# Substitutions in a minibinder against TsaE

The target was the tRNA threonylcarbamoyladenosine biosynthesis protein TsaE from Mycoplasmatota.

Target sequence: MRKLFTINKKEELSIIAKYLLSFENIEAILLNGEMGSGKTTLTTYLAKEMGIQQTIISPTFNGMLIYPNLVHIDAYKLRGDLEAFEDYFEDSIVVIEWPEKINHSFKHYINVNIVMKDNNRIFEIEVI

Starting binder: QSFEEFFEENVEELAREFPGYSREELQEQFQNFYQIFQRRRGSHDLEAAFQAFRDAYRQLVRNQ

Modelled complex:
């Protein structure tokens, strides 16, 4: 299933976050886009919709930040495999920025592709 | 042994392994993982949770 959102205001990310969270049994949300495209900001909105009170920051240096029901991975400077890890996060949503850098075996996940065009951002969402 | 006591005994080891986190960040990260561990394994074994926490990060290696 595929859907497009075009936004030009940051507040509209709440609509996209709610849409992403409307799907059941999603193991991961894979965020693809250029640096500065809004991947971490979207993760902030996702966390808010999930009731996470902790401040969402970029995990760039250590690559991963763990919250009670959300795991945020920035794989930009990483390599490796999540396989041994995936069992622990079966009840969580794993959000991965730069997902092509690491290996995973998620069966049910959402691909989010973010393209910046002029003052707009286009979110292409594909549910696997 | 309490989570706080266990963390205090092991924080120096964690800080050496994960130099990008402050002490407060390390405590929060391990505490969040411990909640997941308890939920998934049905266990309060802090040593087992600590090893699993470190193993999870070791699966992802920084590029040189």
């Amino acid at each position: 299933m595929r859907k497009l959102f075009t936004i030009n205001k940051k507040e509209e990310l709440s609509i996209i976050a709610k849409y992403l969270l409307s799907f059941e049994n999603i193991e991961a949300i894979l965020l693809n886009g250029e640096m500065g495209s809004g991947k971490t900001t979207l993760t902030t909105y996702l966390a808010k919709e999930m009731g996470i009170q902790q401040t969402i920051i970029s995990p760039t240096f250590n690559g991963m930040l763990i919250y009670p029901n959300l795991v945020h991975i920035d794989a930009y400077k990483l390599r490796g495999d999540l396989e041994a890890f995936e069992d622990y996060f079966e009840d969580s949503i794993v959000v991965i920025e730069w997902p092509e850098k690491i290996n995973h075996s998620f069966k049910h996940y959402i691909n989010v592709n973010i393209v910046m065009k002029d003052n707009n951002r286009i979110f292409e969402i594909e549910v696997i | 042994q309490s989570f706080e006591e266990f963390f205090e005994e092991n924080v120096e080891e964690l800080a050496r392994e994960f130099p990008g986190y402050s002490r407060e960040e390390l405590q929060e990260q391990f505490q969040n993982f411990y909640q997941i561990f308890q939920r998934r394994r049905g266990s309060h074994d802090l040593e087992a949770a600590f090893q699993a926490f470190r193993d999870a990060y070791r699966q992802l290696v920084r590029n040189q």

Nothing was measured at the bench; all structures and effects on binding are a model's predictions.

## 1. Q35V

Q35V, in the binder's second helix, left predicted binding about the same. Gln35 had only grazed target Pro68, and valine made no consistent contact, so there was apparently little to lose. The starting design remained the incumbent.

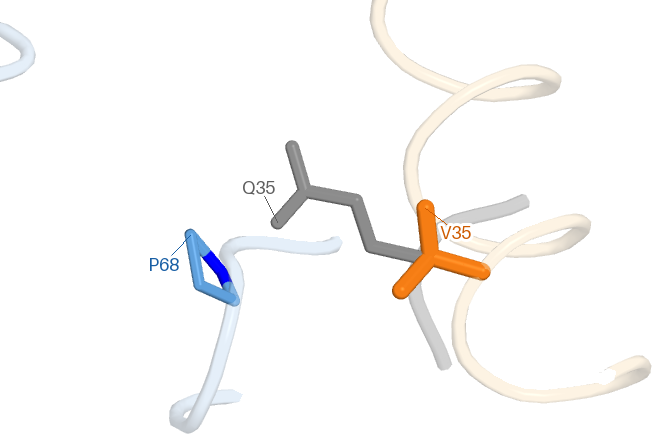
Q35V beside target Pro68, with the old side chain gray, the new one orange and target residues blue. The close-ups each come from a single predicted structure, whose polar contacts are dashed; the text goes by what most predictions agree on, which may be fewer bonds.

## 2. R41F

R41F, also in helix 2, scored level with the incumbent and was not kept. Arg41 had both packed against target Tyr88 and hydrogen-bonded to it; phenylalanine preserved only the packing. Neighbouring contacts shifted, and gains such as binder Phe33 meeting target Phe89 may have offset the losses.

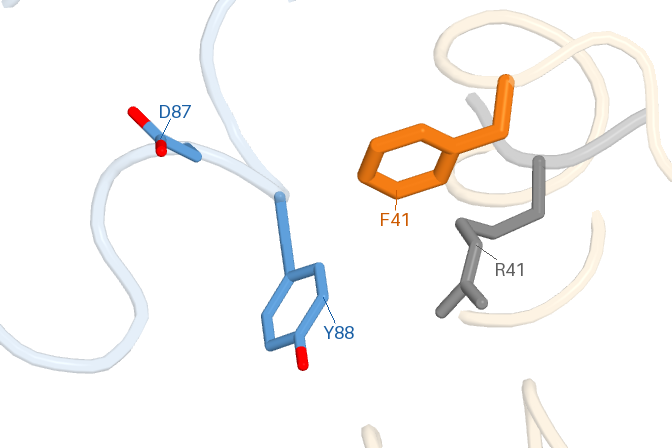
R41F with target Asp87 and Tyr88.

## 3. Q29F and N63Y

Together, Q29F in helix 2 and N63Y in helix 3 had a neutral predicted effect, and neither was retained. Gln29 had lain against the target strand at Leu65 and Ile66, hydrogen-bonding to the Ile66 backbone. Phenylalanine gave up that bond and covered target Asn62, Met64 and Leu65, perhaps a fair exchange. Binder Tyr63 rested on target Arg79, which Asn63 had only brushed.

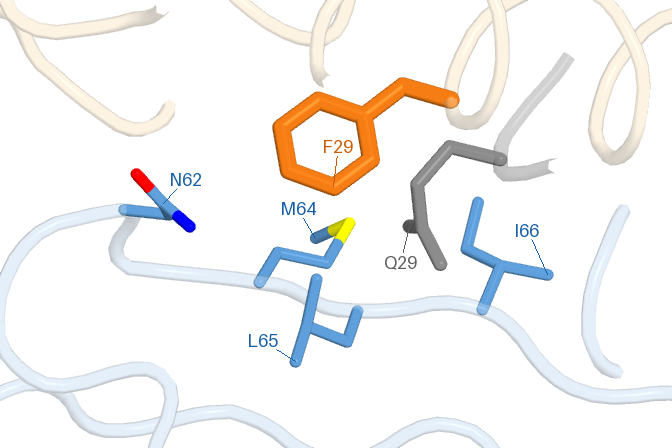
Q29F with target Asn62, Met64, Leu65 and Ile66.

## 4. V61D

V61D, late in helix 3, made no appreciable difference to predicted binding, and the incumbent stood. Aspartate leaned on target Leu78, which valine had scarcely reached, but a carboxylate probably gains little from a leucine.

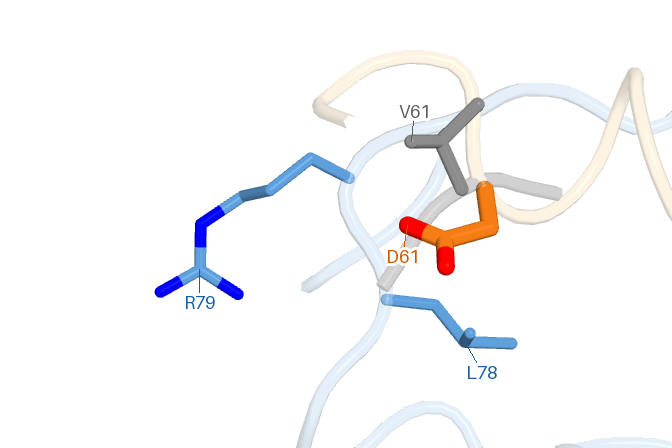
V61D with target Leu78 and Arg79.

## 5. F37N

F37N, in helix 2, was predicted to impair binding and was dropped. Phe37 had packed against target Tyr88, whereas the variant could not be placed reliably on the target. A small amide presumably could not replace the ring's packing, whether at the interface or within the binder.

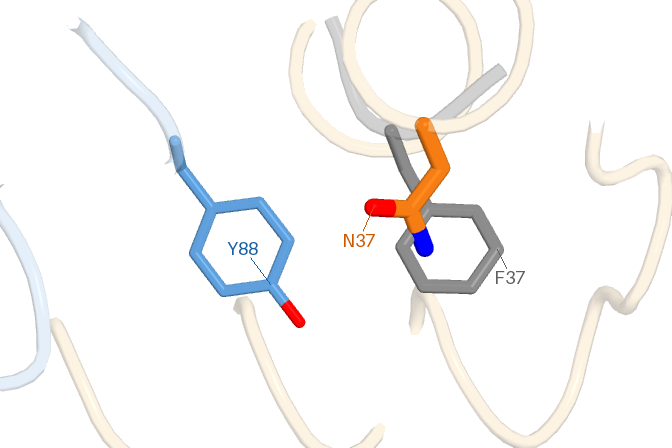
F37N near target Tyr88, with the variant superposed on the incumbent's pose.

## 6. Y57G

Y57G, in helix 3, scored below the incumbent. Tyr57 had sat against target Met64 and hydrogen-bonded to its backbone; glycine merely skimmed target Asn62 and Phe85. Binder Ala52 also lost target Tyr88. Removing the side chain likely cost an anchor, and glycine may have loosened the helix too.

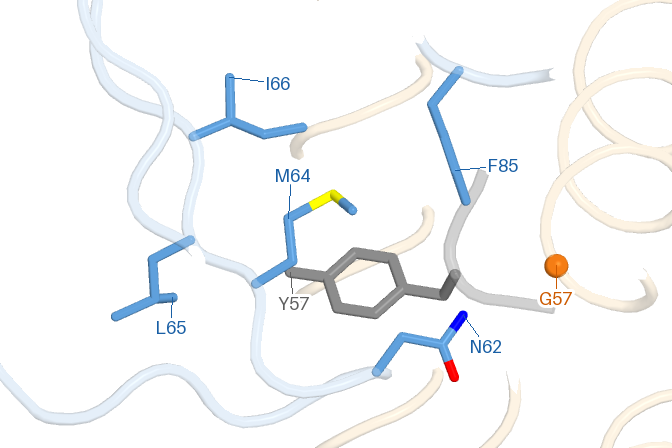
Y57G with target Asn62, Met64, Leu65, Ile66 and Phe85.

## 7. Q29M and R40H

The design carrying Q29M and R40H, both in helix 2, was a far poorer predicted binder. It had no dependable binding pose. Methionine's side chain cannot reproduce Gln29's hydrogen bond to the target Ile66 backbone. Histidine, short and mostly neutral, seems ill suited to replace Arg40, which had formed salt bridges with target Glu90 and Asp91. Either substitution, or both, could have been responsible.

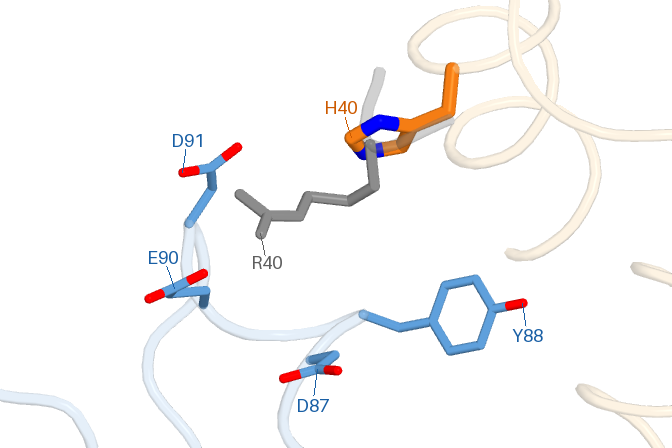
R40H superposed on the incumbent's pose, with target Asp87, Tyr88, Glu90 and Asp91.

## 8. N63Y

On its own, N63Y scored about even with the incumbent and was set aside. Where Asn63 had hardly engaged the target, Tyr63 lay against target Arg79 and made a main-chain hydrogen bond with target Lys77, to no evident benefit. This suggests that Q29F had also been roughly neutral in design 3.

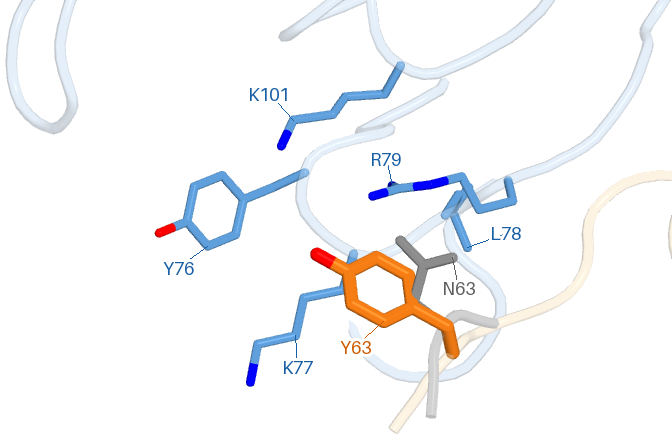
N63Y with target Tyr76, Lys77, Leu78, Arg79 and Lys101.

## 9. Q35W

The predicted effect of Q35W was negative. Glutamine's glancing contact with target Pro68 gave way to a complex with no trustworthy arrangement. Since valine had been tolerated, the indole may simply have been too bulky for this edge of the interface.

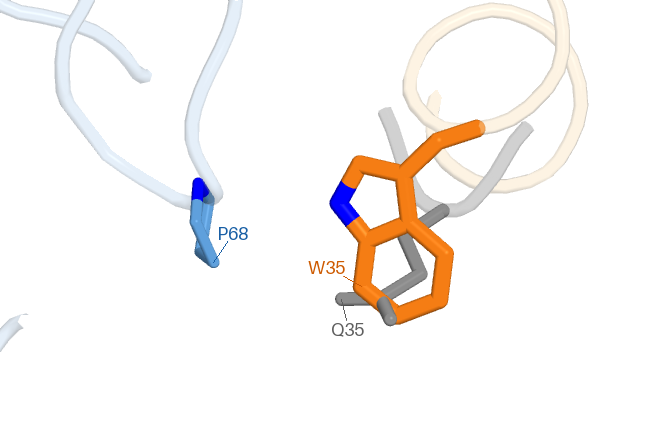
Q35W beside target Pro68.

## 10. N63M

N63M was predicted to improve binding, and this design became the incumbent. Unlike the loosely engaged asparagine, Met63 packed against target Asp81 and Phe85 and formed a main-chain hydrogen bond with target Arg79. Tyrosine had also gained a backbone bond without benefit, so the likelier advantage was a flexible, nonpolar side chain that fitted this target loop. Contacts also shifted as far away as binder Tyr21 and Arg39.

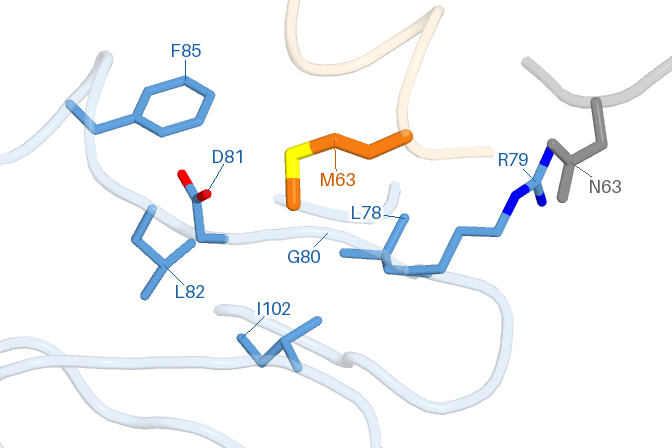
N63M with target Leu78, Arg79, Asp81, Leu82, Phe85 and Ile102, the earlier binder superposed on the variant's pose.

## 11. G20N and R40K

G20N with R40K scored above the incumbent, and both were carried forward. In the loop before helix 2, Gly20 had made no lasting contact; Asn20 met target Phe61 and hydrogen-bonded through its backbone to target Asn62. Lys40 lost arginine's bond to the target Asp87 backbone but kept the salt bridge with target Glu90. The new loop contacts are a plausible source of the gain, although neither substitution was tested alone.

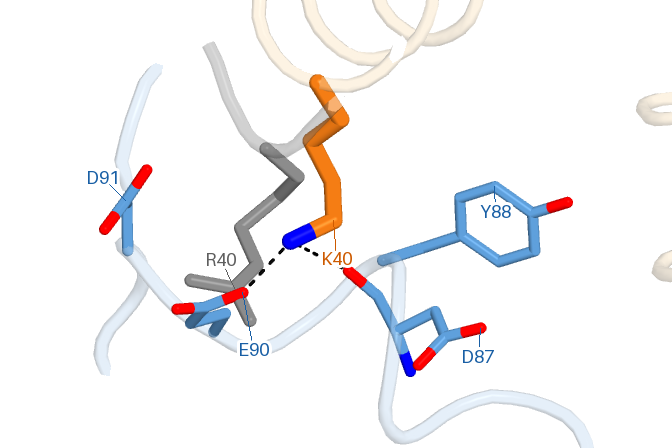
R40K with target Asp87, Tyr88, Glu90 and Asp91.

## 12. P19W

P19W was predicted to impair binding severely. Pro19 had made only slight contact with target Phe61, and the variant found no convincing pose. So small a contact does not explain the loss; proline's rigidity may have shaped the binder loop, or tryptophan may not have fitted.

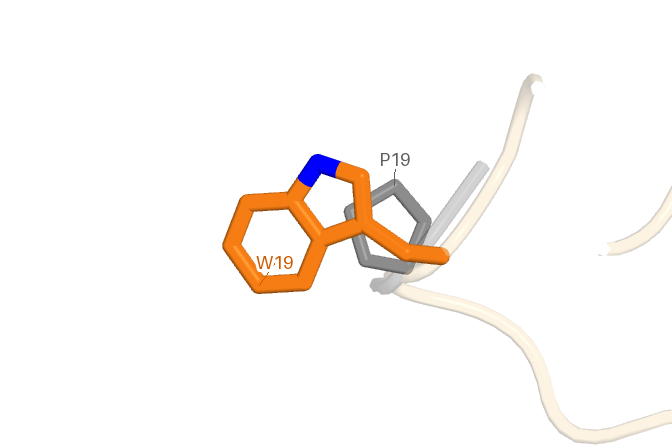
P19W, with no target residue near enough to be drawn.

## 13. Y21I and Q59F

Combining Y21I in the loop with Q59F in helix 3 gave a much poorer predicted binder. Tyr21 had touched target Asn62 and Leu65 and hydrogen-bonded to the target Met64 backbone, while Gln59 had rested on target Ala84 and Phe85. The variant's placement was too uncertain to show new contacts, and the loss could not be assigned to either substitution.

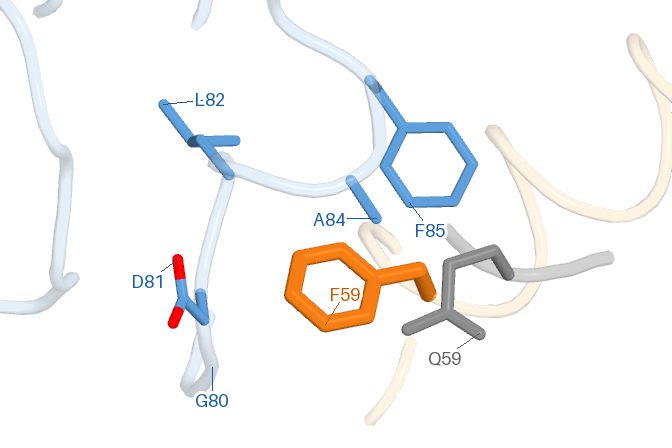
Q59F with target Gly80, Asp81, Leu82, Ala84 and Phe85.

## 14. Y21F and L60V

Combining Y21F with L60V gave a better predicted binder, which became the incumbent. Phe21 stayed against target Asn62 but lost tyrosine's hydrogen bond to target Met64, so that bond was evidently dispensable here. In helix 3, Leu60 had contacted target Met64, Leu78 and Phe85; the smaller valine settled on target Gly63 and Met64. Binder Phe33 and Ile36 both gained target Phe89, suggesting that the helices seated better, though the two substitutions cannot be credited separately.

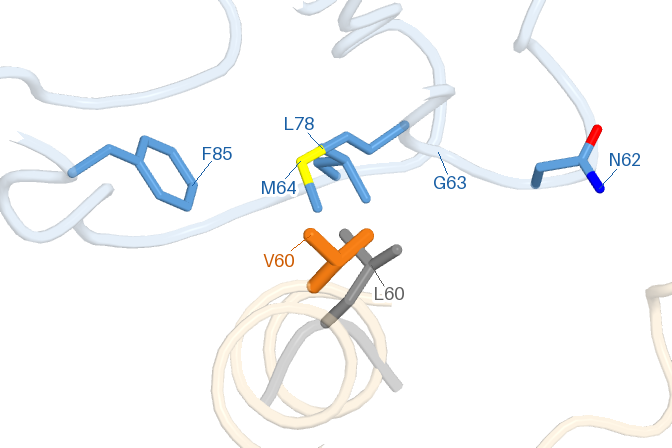
L60V with target Asn62, Gly63, Met64, Leu78 and Phe85.

## 15. E25Q

The predicted effect of E25Q, early in helix 2, was positive, and it was kept. Both side chains only brushed target Ile57 and Asn62, so local contacts do not explain the gain, although binder Gln59 regained target Phe85. Removing a negative charge may have helped against a site rich in acidic residues.

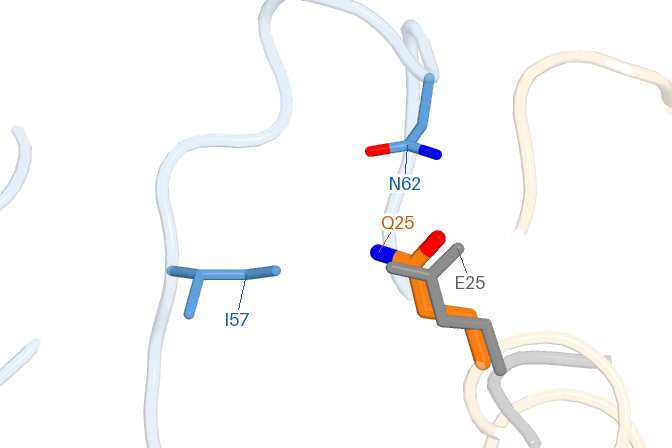
E25Q with target Ile57 and Asn62.

## 16. Y57F

Y57F scored far below the incumbent. The ring still packed against target Met64 and Ile66, but the hydrogen bond to the Met64 backbone vanished with the hydroxyl. Binder Asn32 and Ile36 also slipped off target Tyr67 and Pro68, respectively. Together with Y57G, this points to the hydroxyl as an anchor that packing alone could not replace.

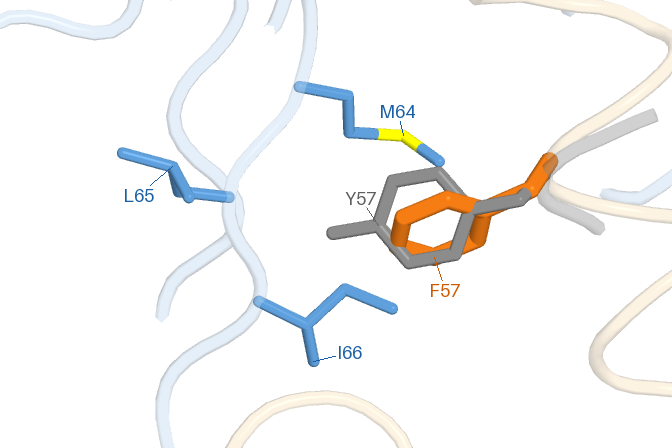
Y57F with target Met64, Leu65 and Ile66.

## 17. Q29K and A56I

Q29K with A56I was predicted to impair binding sharply. Lys29 preserved glutamine's strand contacts and added target Tyr67, while Ile56 in helix 3 kept alanine's contact with target Phe85 and added target Tyr88. However, binder Ile36 lost target Pro68, and binder Gln59 lost target Glu83. The added bulk or charge may have displaced the helices, but the pair does not reveal which mattered.

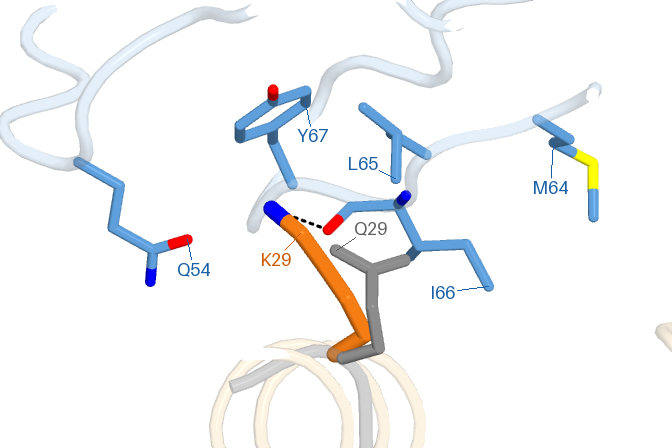
Q29K with target Gln54, Met64, Leu65, Ile66 and Tyr67.

## 18. V60N

V60N had a strongly negative predicted effect, and the incumbent stood. Asparagine left valine's position against target Gly63 and Met64 for target Phe85, and binder Gln59 again lost target Glu83. Both leucine and valine had been accommodated here, so the likely problem was a polar amide in largely nonpolar surroundings.

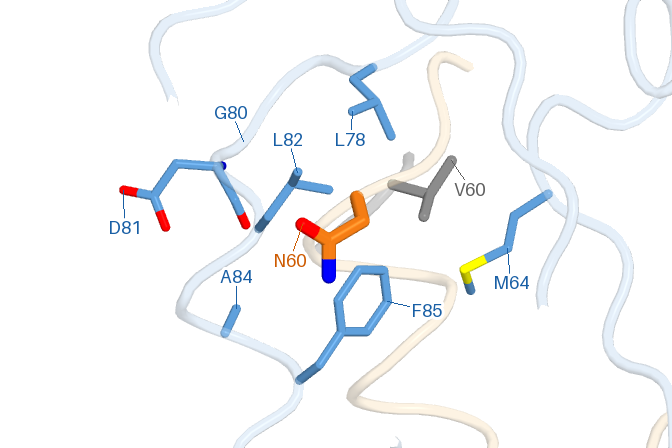
V60N with target Met64, Leu78, Leu82, Ala84 and Phe85.

## The final design

The best design came from step 15 and carried G20N, Y21F, E25Q, R40K, L60V and N63M. It was a far better predicted binder than the starting design, with a confidently modelled interface.

Final binder: QSFEEFFEENVEELAREFPNFSREQLQEQFQNFYQIFQRKRGSHDLEAAFQAFRDAYRQVVRMQ

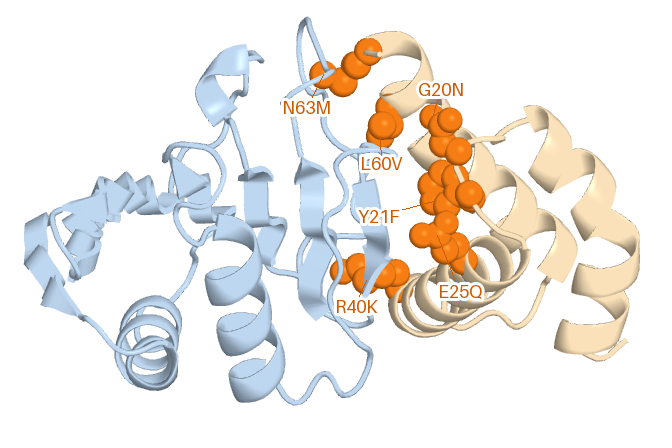
The final complex, with the target pale blue, the binder pale orange and side chains that differ from the start as orange spheres.

## What this target wants from a binder

Along the target strand from Met64 to Tyr67, the predictions favor hydrogen bonds to the backbone. The clearest case is binder Tyr57, which bonded to target Met64. Binder Gln29 and Asn32 bonded to target Ile66, although Gln29 appeared replaceable by phenylalanine.

Around target Tyr88 and Phe89, they favor hydrophobic packing, supplied by binder Phe33, Ile36 and Phe37. Next to that patch, target Glu90 and Asp91 appear to suit lysine or arginine at binder position 40. Helix 3 did best with a compact aliphatic residue at 60 and with methionine at 63, reaching the target loop from Leu78 to Leu82. Near target Phe61 and Asn62, the favored binder had Asn20, an aromatic ring at 21 and neutral Gln25, though the evidence for 20, 21 and 40 came only from paired substitutions.

The predictions argue against removing the hydroxyl of binder Tyr57, placing asparagine at 37 or 60, or introducing tryptophan at 19 or 35. They also disfavor Q29M with R40H, Y21I with Q59F, and Q29K with A56I, the last despite added contacts at both substituted positions.